# Fitting a minibinder to a DUF4240 protein

The target is a DUF4240 domain-containing protein from Methylococcales, and the sequence shown may be just one domain of it. The binder is a helical miniprotein of 88 residues. Every structure and binding outcome here comes from computation, with no experimental measurement behind it.

Target sequence: MKKINFTKSEYRILLDLIYVTDWILHSHDSEDRSDTQEYSNLFQKLMSYAKDMDCDDLIDFDKHLKKYSESFIFEAESPALAYIEKFEDDSFWDELISRLAQRDALTDQKVNNMHTIETEELFAAISKAEDKWSNEFERFGLSRIRLNKTQSDTVH

Starting design: MTLESLLEDVEEVLANAEASMGEPEEEVVRKIREDMLYVKFKYKDLLNEKKVKYAKIAVRQIVNSDNLEDKLLFLRLGIKVIRELVSK

Folding the sequences together gives this model.
Amino acid sequence: MKKINFTKSEYRILLDLIYVTDWILHSHDSEDRSDTQEYSNLFQKLMSYAKDMDCDDLIDFDKHLKKYSESFIFEAESPALAYIEKFEDDSFWDELISRLAQRDALTDQKVNNMHTIETEELFAAISKAEDKWSNEFERFGLSRIRLNKTQSDTVH
Amino acid sequence: MTLESLLEDVEEVLANAEASMGEPEEEVVRKIREDMLYVKFKYKDLLNEKKVKYAKIAVRQIVNSDNLEDKLLFLRLGIKVIRELVSK
């Protein structure tokens, strides 16, 4: 059995890591998951040391449920939610820009005959489209995005 | 981390996807995305170099394609463009 030593400041960082990981595993779930139960058990074990590590203001214990959770003080002081929000925001814009650029570049290639396009030309077109959409969203967010009416798409 | 090892890993993603012909399409799509997210993370420093801009775009396009046909298309095109970068 190997032991790992934590300073109190390292334990404080560990609580942030638990919050971020638990968010990734469970933030969109409406019910408990059996496939992540071992992670939840470890989080509970680690949080149970909060009093010993002078972090008992950061972790609440619910006597009825017998579960530890982050307190209001943790939420107010921890950078963990800001890290999560940045990751989610950056991921949203990156994926949206990439998908719009792929759509636009492929549409332009159909006009220019797909069999004659060089691979480098395609990726240059995608890069240009990504820059255009990135600039659009930087300036206007989604304020100019609208659904178009199409004649061929009446089924869905 | 080298362009050669990136190329080999992306080639393996395509090979594994093609070998999965008997599986549900949605599971193949999910696996390609997972494998390419791993590749994106593993090579993040290489992919941020300006001289390999098109490799970064290719990896991102494979991850973000929303169906099997498009993921396979961009896997093949991505391999081609990365191979061209390796030969420079």
């Amino acid at each position: 059995m190997k032991k790992i030593n934590f300073t109190k400041s390292e334990y404080r960082i560990l609580l942030d890591l638990i919050y971020v990981t638990d968010w990734i595993l469970h933030s969109h779930d409406s019910e408990d998951r059996s496939d992540t139960q071992e992670y939840s058990n470890l989080f509970q074990k680690l949080m149970s040391y909060a009093k010993d590590m002078d972090c008992d203001d950061l972790i609440d214990f619910d006597k009825h449920l017998k579960k530890y959770s982050e307190s209001f003080i943790f939420e107010a002081e921890s950078p963990a939610l800001a890290y999560i929000e940045k990751f989610e925001d950056d991921s949203f814009w990156d994926e949206l820009i990439s998908r719009l650029a792929q759509r636009d570049a492929l549409t332009d290639q159909k006009v220019n005959n797909m069999h004659t396009i060089e691979t480098e030309e395609l990726f240059a077109a995608i890069s240009k489209a990504e820059d255009k959409w990135s600039n659009e969203f930087e300036r206007f967010g989604l304020s100019r995005i609208r659904l178009n009416k199409t004649q061929s798409d009446t089924v869905h | 981390m080298t362009l050669e090892s990136l190329l080999e890993d992306v080639e393996e993603v395509l090979a594994n996807a093609e070998a999965s012909m008997g599986e549900p399409e949605e599971e193949v799509v999910r696996k390609i995305r997972e494998d390419m997210l791993y590749v994106k993370f593993k090579y993040k420093d290489l992919l941020n170099e300006k001289k390999v801009k098109y490799a970064k775009i290719a990896v991102r396009q494979i991850v973000n394609s929303d169906n099997l046909e498009d993921k396979l298309l961009f896997l093949r095109l991505g391999i081609k463009v990365i191979r061209e970068l390796v030969s420079k």

The starting design lays its third and fourth helices against a helical face of the target. The binder's Tyr54, Ile57, Ala58, Phe74, Leu77 and Val81 gather around the target's Phe123, with Phe74 also reaching Gln102, Leu106 and Ile126.

Beside this largely nonpolar patch lies a polar one. The binder's Gln61 hydrogen-bonds to the target's Ser98, Gln102 and Glu130, and its Asn64 to Ser98 and Arg99. Salt bridges join the binder's Arg33, Arg60 and Asp66 to the target's Glu95, Glu130 and Arg99, respectively.

Each variant is made from the best design so far, called the current lead, and compared with it. All edits are to the binder.

## Lys53 to Leu and Val81 to Tyr

With Lys53 changed to Leu and Val81 to Tyr, predicted affinity is higher than for the starting design. Lys53, in a loop, hydrogen-bonds to the target's Ser127, which leucine only grazes. On helix 4, Tyr81 keeps valine's contacts with the target's Thr119 and Phe123 and extends to Glu120.

The binder's Glu84 also gains a hydrogen bond to Thr119, while its Ile57 and Leu77 lose contact with Phe123 and its Gln61 gives up a bond to the Ser98 backbone. The broader ring may outweigh these losses, but the effects of the two edits cannot be separated. Both are carried into the new lead.

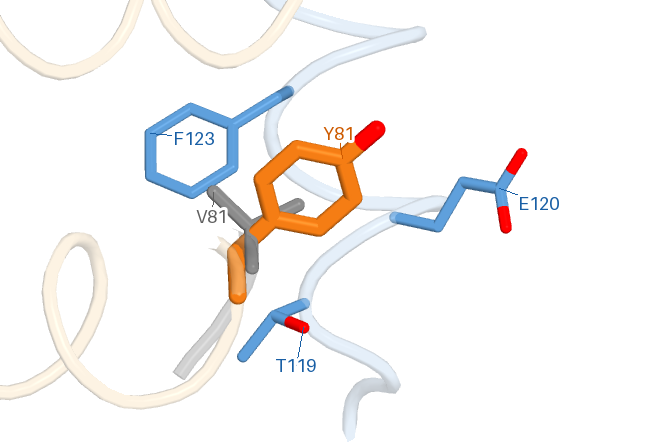
Val81 to Tyr beside the target's Thr119, Glu120 and Phe123, with the old side chain in gray, the new one in orange and target residues in blue. These views use one predicted model apiece and draw its polar contacts as dashes; the text follows the consensus of the predictions, so the two can differ.

## Tyr54 to Val

Changing Tyr54 to Val makes predicted affinity far lower. From helix 3, the tyrosine spans the target's Glu120, Phe123, Ala124 and Ser127. With valine, the complex can no longer be modelled reliably. A short, branched side chain probably cannot cover the same surface, nonpolar though it is. Tyr54 stays.

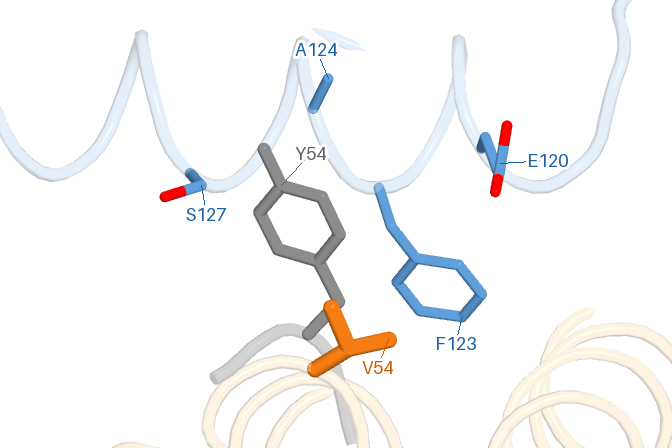
Tyr54 to Val, with the target's Glu120, Phe123, Ala124 and Ser127.

## Ile57 to Met

Methionine in place of Ile57 gives a much lower predicted affinity. In the current lead, this helix 3 residue rests against the target's Ile126 and Ser127, whereas the variant has no dependable bound arrangement. Methionine is longer and more flexible than isoleucine and may crowd the spot. The edit is dropped.

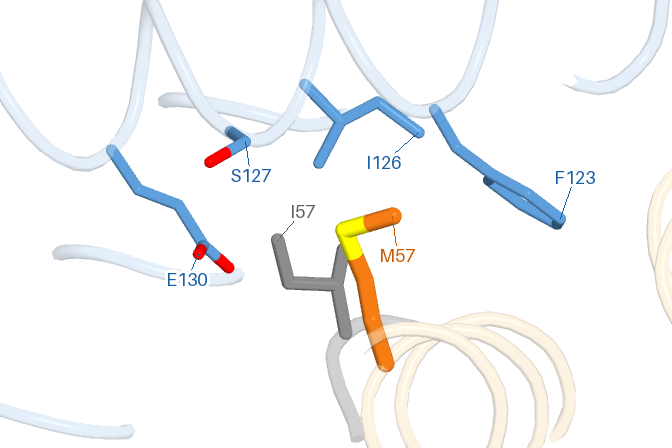
Ile57 to Met, with the target's Phe123, Ile126, Ser127 and Glu130.

## Arg33 to Phe

When Arg33 becomes Phe, predicted affinity falls steeply. The arginine extends from helix 2 to form a salt bridge with the target's Glu95, despite the like charge of the target's Arg99 nearby. The variant's placement on the target is uncertain. Phenylalanine removes the repulsion but also the bridge, and a nonpolar ring is plausibly a poor neighbour for two charged groups. The lead keeps Arg33.

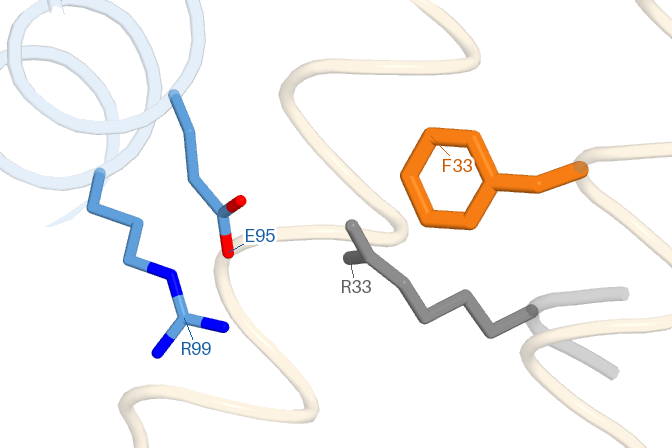
Arg33 to Phe near the target's Glu95 and Arg99, with the variant laid onto the earlier design's pose.

## Ile57 to Thr

Changing Ile57 to Thr yields a higher predicted affinity. Threonine holds on to the target's Ile126 but, in this model, no longer lies against Ser127. Elsewhere, the binder's Leu77 regains its contact with Phe123.

Threonine branches close to the backbone, as isoleucine does, but is smaller. Together with the methionine result, this suggests that room is limited and a compact residue lets the helices settle more closely. This variant becomes the current lead.

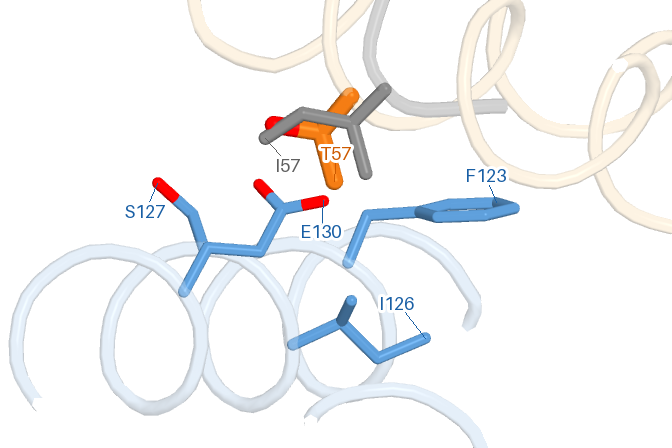
Ile57 to Thr, with the target's Phe123, Ile126, Ser127 and Glu130.

## Phe74 to Met and Gly78 to Phe

Two edits on helix 4, Phe74 to Met and Gly78 to Phe, leave predicted affinity far lower. Met74 still meets the target's Gln102 and Leu106 but loses the ring's contacts with Phe123 and Ile126. Phe78, for all its bulk, only brushes Phe123, as glycine does.

The binder's Gln61 also loses its hydrogen bond to Ser98, and its Tyr81 parts from Thr119. Thinner packing at position 74, crowding at 78, or both could be responsible. Neither edit is kept.

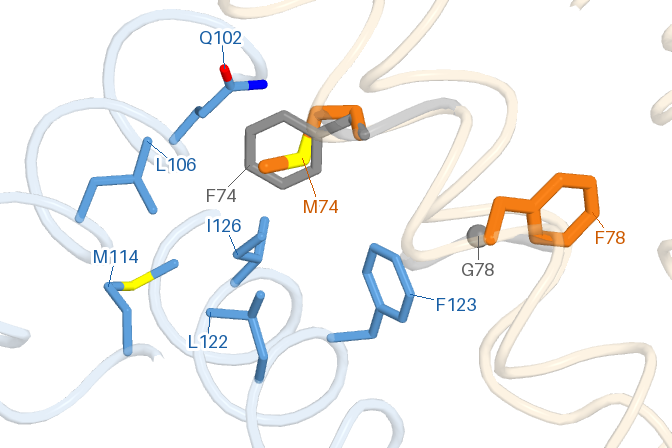
Phe74 to Met and Gly78 to Phe, with the target's Gln102, Leu106, Met114, Leu122, Phe123 and Ile126.

## Tyr54 to Asp

Predicted affinity is much lower when Tyr54 is changed to Asp. The ring's contacts with the target's Glu120, Phe123, Ala124 and Ser127 give way to a complex that cannot be placed with confidence. Like valine, aspartate is probably too short, and it may also be repelled by Glu120. The lead is unchanged.

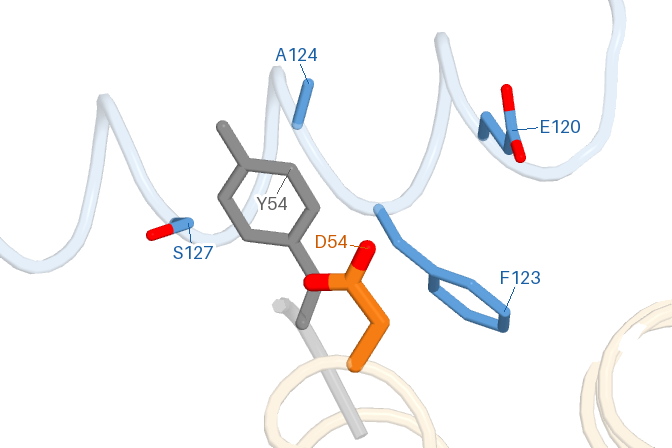
Tyr54 to Asp, with the target's Glu120, Phe123, Ala124 and Ser127.

## Asn64 to Tyr

Replacing Asn64 with Tyr on helix 3 raises predicted affinity. Asparagine lies against the target's Glu95 and Ser98 and hydrogen-bonds to the serine. Tyrosine gives up that bond but keeps both packing contacts, adds Asp94 and preserves the backbone hydrogen bond to Arg99.

The binder's Arg60 loses its packing against Ser98, and its Ser65 loses a hydrogen bond to Gln102. Wider coverage seems to be worth more than these interactions, perhaps because even charged residues offer a ring some carbon surface to lie on. Tyr64 joins the lead.

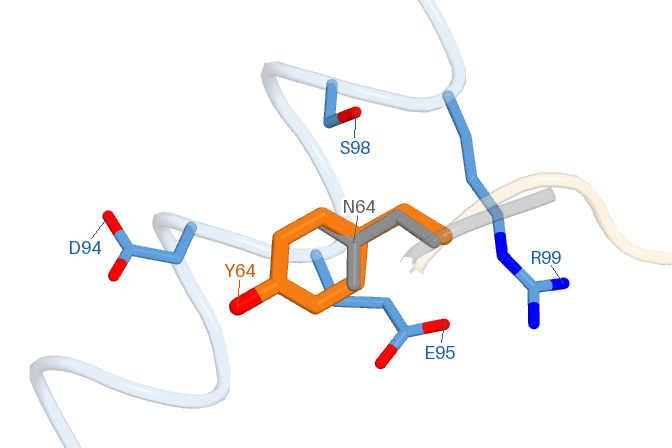
Asn64 to Tyr, with the target's Asp94, Glu95, Ser98 and Arg99.

## Tyr54 to Asp, revisited

Made in the new lead, Tyr54 to Asp again gives a far lower predicted affinity. This time the contacts can be read: aspartate only skims the target's Glu120, Phe123 and Ala124, and no longer reaches Ser127. That supports the idea that position 54 needs a large side chain, a need the ring at position 64 does not offset. Tyr54 is retained.

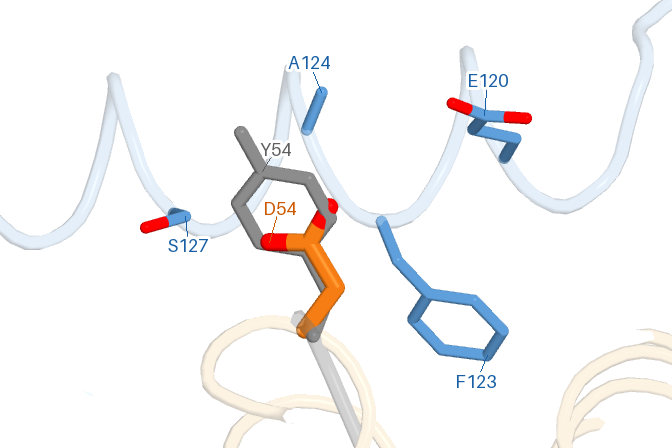
Tyr54 to Asp, with the target's Glu120, Phe123, Ala124 and Ser127.

## Val28 to Ile

Changing Val28 to Ile leaves predicted affinity about the same. Neither side chain makes lasting contact with the target from this position on helix 2, so the extra carbon presumably has little to act on. The lead keeps valine.

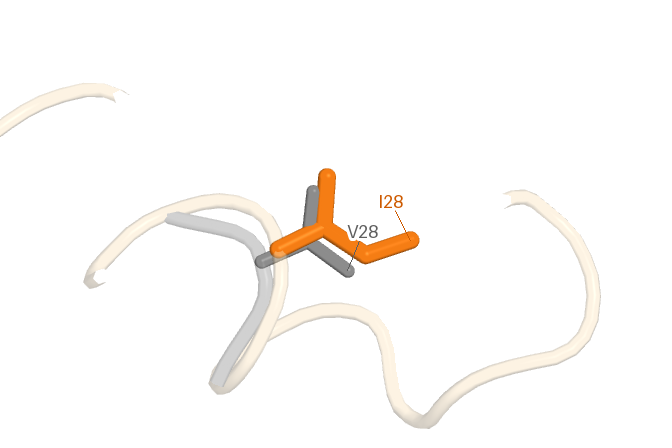
Val28 to Ile, with no target residue close enough to be drawn.

## Tyr64 to Phe

With Tyr64 changed to Phe, predicted affinity is essentially level. Phenylalanine covers the target's Asp94, Glu95 and Ser98 as tyrosine does, and the backbone hydrogen bond to Arg99 persists. The benefit at this position therefore appears to come from the ring, with little owed to the hydroxyl. Tyr64 remains in the lead.

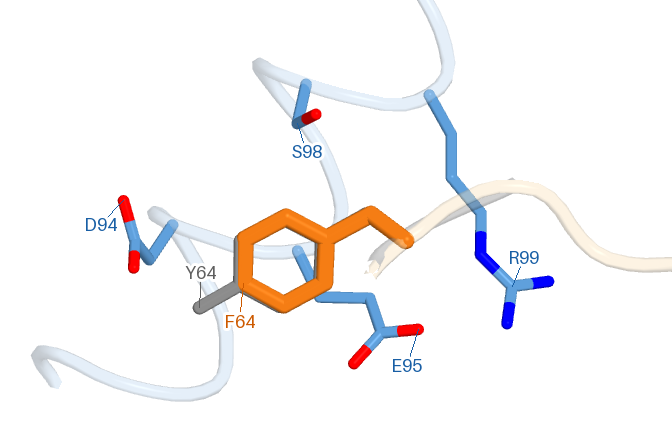
Tyr64 to Phe, with the target's Asp94, Glu95, Ser98 and Arg99.

## Asp66 to Glu and Ser87 to Ala

Combining Asp66 to Glu with Ser87 to Ala makes little difference to predicted affinity. At loop position 66, either acid lies against the target's Arg99 and forms a salt bridge with it. Position 87, on helix 4, has no consistent target contact as serine or alanine. These edits are not carried forward.

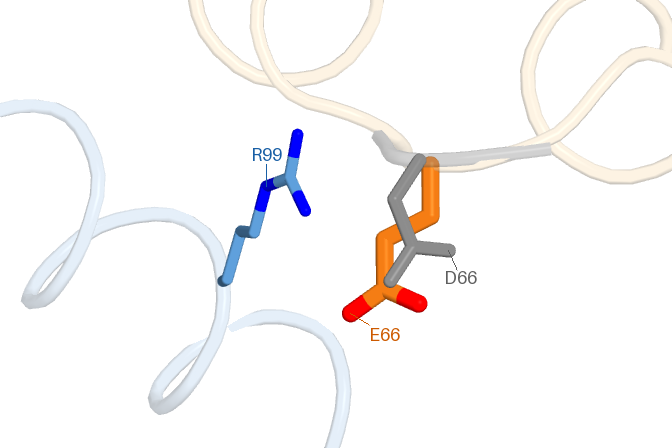
Asp66 to Glu, with the target's Arg99.

## Tyr64 to Glu

Putting Glu in place of Tyr64 lowers predicted affinity sharply. Glutamate keeps contact with the target's Glu95 and Ser98 and forms a salt bridge with Arg99, while the binder's Ser65 recovers its hydrogen bond to Gln102.

However, the packing against Asp94 and the backbone bond to Arg99 disappear, and the new charge sits close to Glu95. The binder's Arg60 also loses a salt bridge that it makes with Asp94 in the lead. Repulsion and reduced coverage probably cost more than the new bridge returns. The edit is set aside.

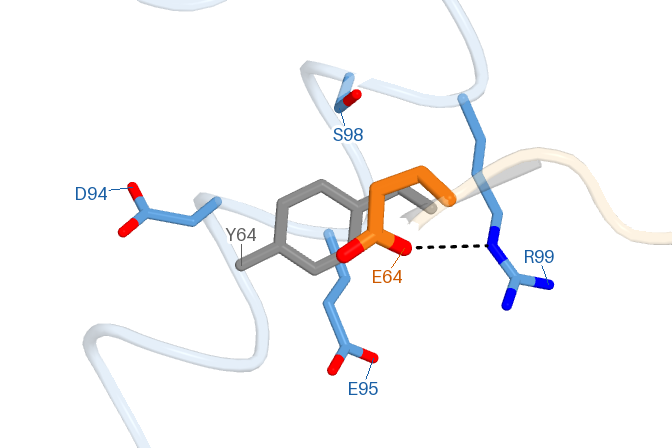
Tyr64 to Glu, with the target's Asp94, Glu95, Ser98 and Arg99.

## Tyr64 to Asn and Gly78 to Ile

Returning Tyr64 to Asn while changing Gly78 to Ile results in a much lower predicted affinity. Asparagine restores its hydrogen bond to the target's Ser98, and the earlier contacts of the binder's Arg60 and Ser65 return. It loses the contact with Asp94 and the backbone bond to Arg99. Ile78, like glycine, only grazes Phe123.

Elsewhere, the binder's Thr57 loses contacts that it makes in the current lead with Phe123 and Ser127, and its Lys80 leaves Thr119. The earlier comparison at position 64 suggests that losing the ring explains some of the drop. Bulk at 78 may add to it, though that edit is never tested alone. The lead stands.

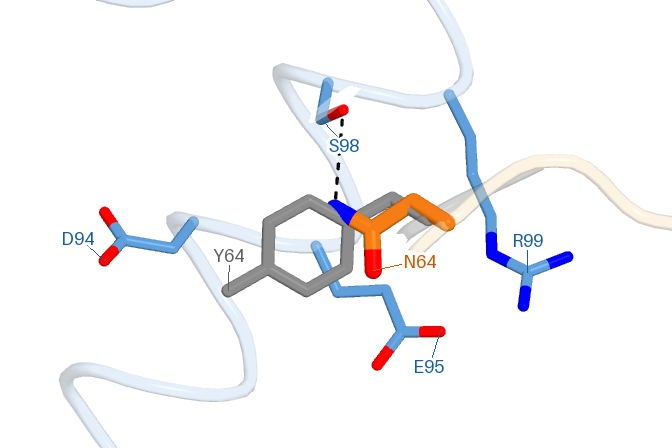
Tyr64 to Asn, with the target's Asp94, Glu95, Ser98 and Arg99.

## Phe74 to His

For Phe74 to His, predicted affinity is far lower. Phenylalanine fits among the target's Gln102, Leu106, Phe123 and Ile126, but the histidine variant yields no reliable binding arrangement. Its smaller, more polar ring is probably costly to bury in these mostly nonpolar surroundings. Phe74 is kept.

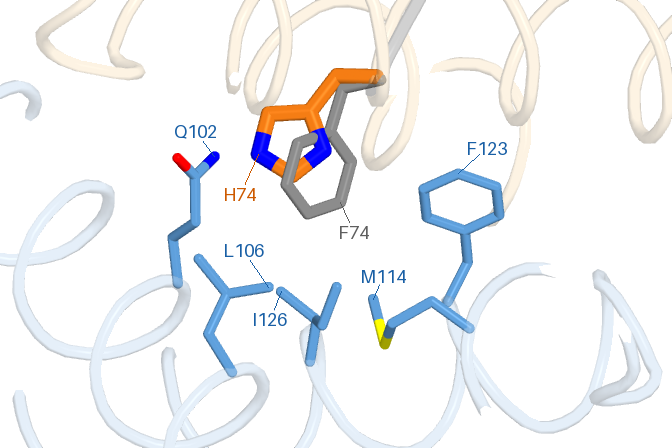
Phe74 to His among the target's Gln102, Leu106, Met114, Phe123 and Ile126, with the variant laid onto the earlier design's pose.

## The final design

The best design overall carries Lys53 to Leu, Ile57 to Thr, Asn64 to Tyr and Val81 to Tyr. Its predicted affinity is far higher than that of the starting design, and its interface is modelled with confidence.

Final sequence: MTLESLLEDVEEVLANAEASMGEPEEEVVRKIREDMLYVKFKYKDLLNEKKVLYAKTAVRQIVYSDNLEDKLLFLRLGIKYIRELVSK

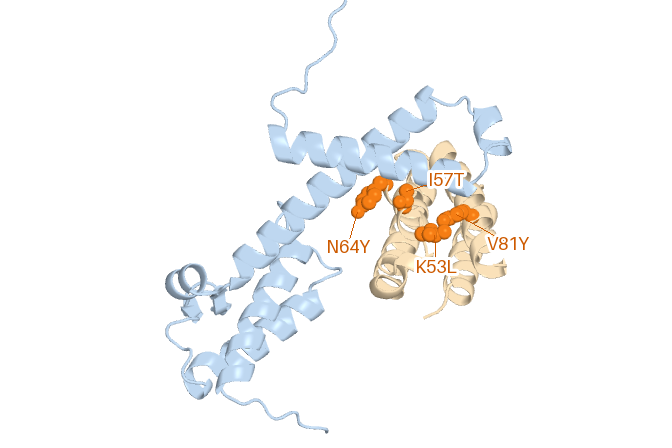
The whole final complex, with the target in pale blue, the binder in pale orange and the side chains that differ from the start as orange spheres.

## What this target wants from a binder

The predictions favor close packing around the target's Phe123, carried by the binder's Tyr54, Thr57, Ala58, Phe74, Leu77 and Tyr81. Position 54 appears to need a broad side chain, 74 a nonpolar ring and 57 a compact residue. Tyr81 fits well, although its gain is seen only together with Leu53.

On the polar side, they favor an aromatic ring at binder position 64, either Tyr or Phe, lying across the target's Asp94, Glu95 and Ser98. Around it, the binder's Arg33 pairs with Glu95, and either Asp or Glu at 66 pairs with Arg99. The binder's Arg60 bridges to Asp94 and Glu130, and its Gln61 bonds to Ser98, Gln102 and Glu130, though neither is tested by an edit.

The predictions argue against short side chains at 54, methionine at 57, glutamate at 64, histidine at 74 and trading Arg33 for phenylalanine. Enlarging Gly78 is also suspect, since both variants that do so fare poorly, although each carries a second edit.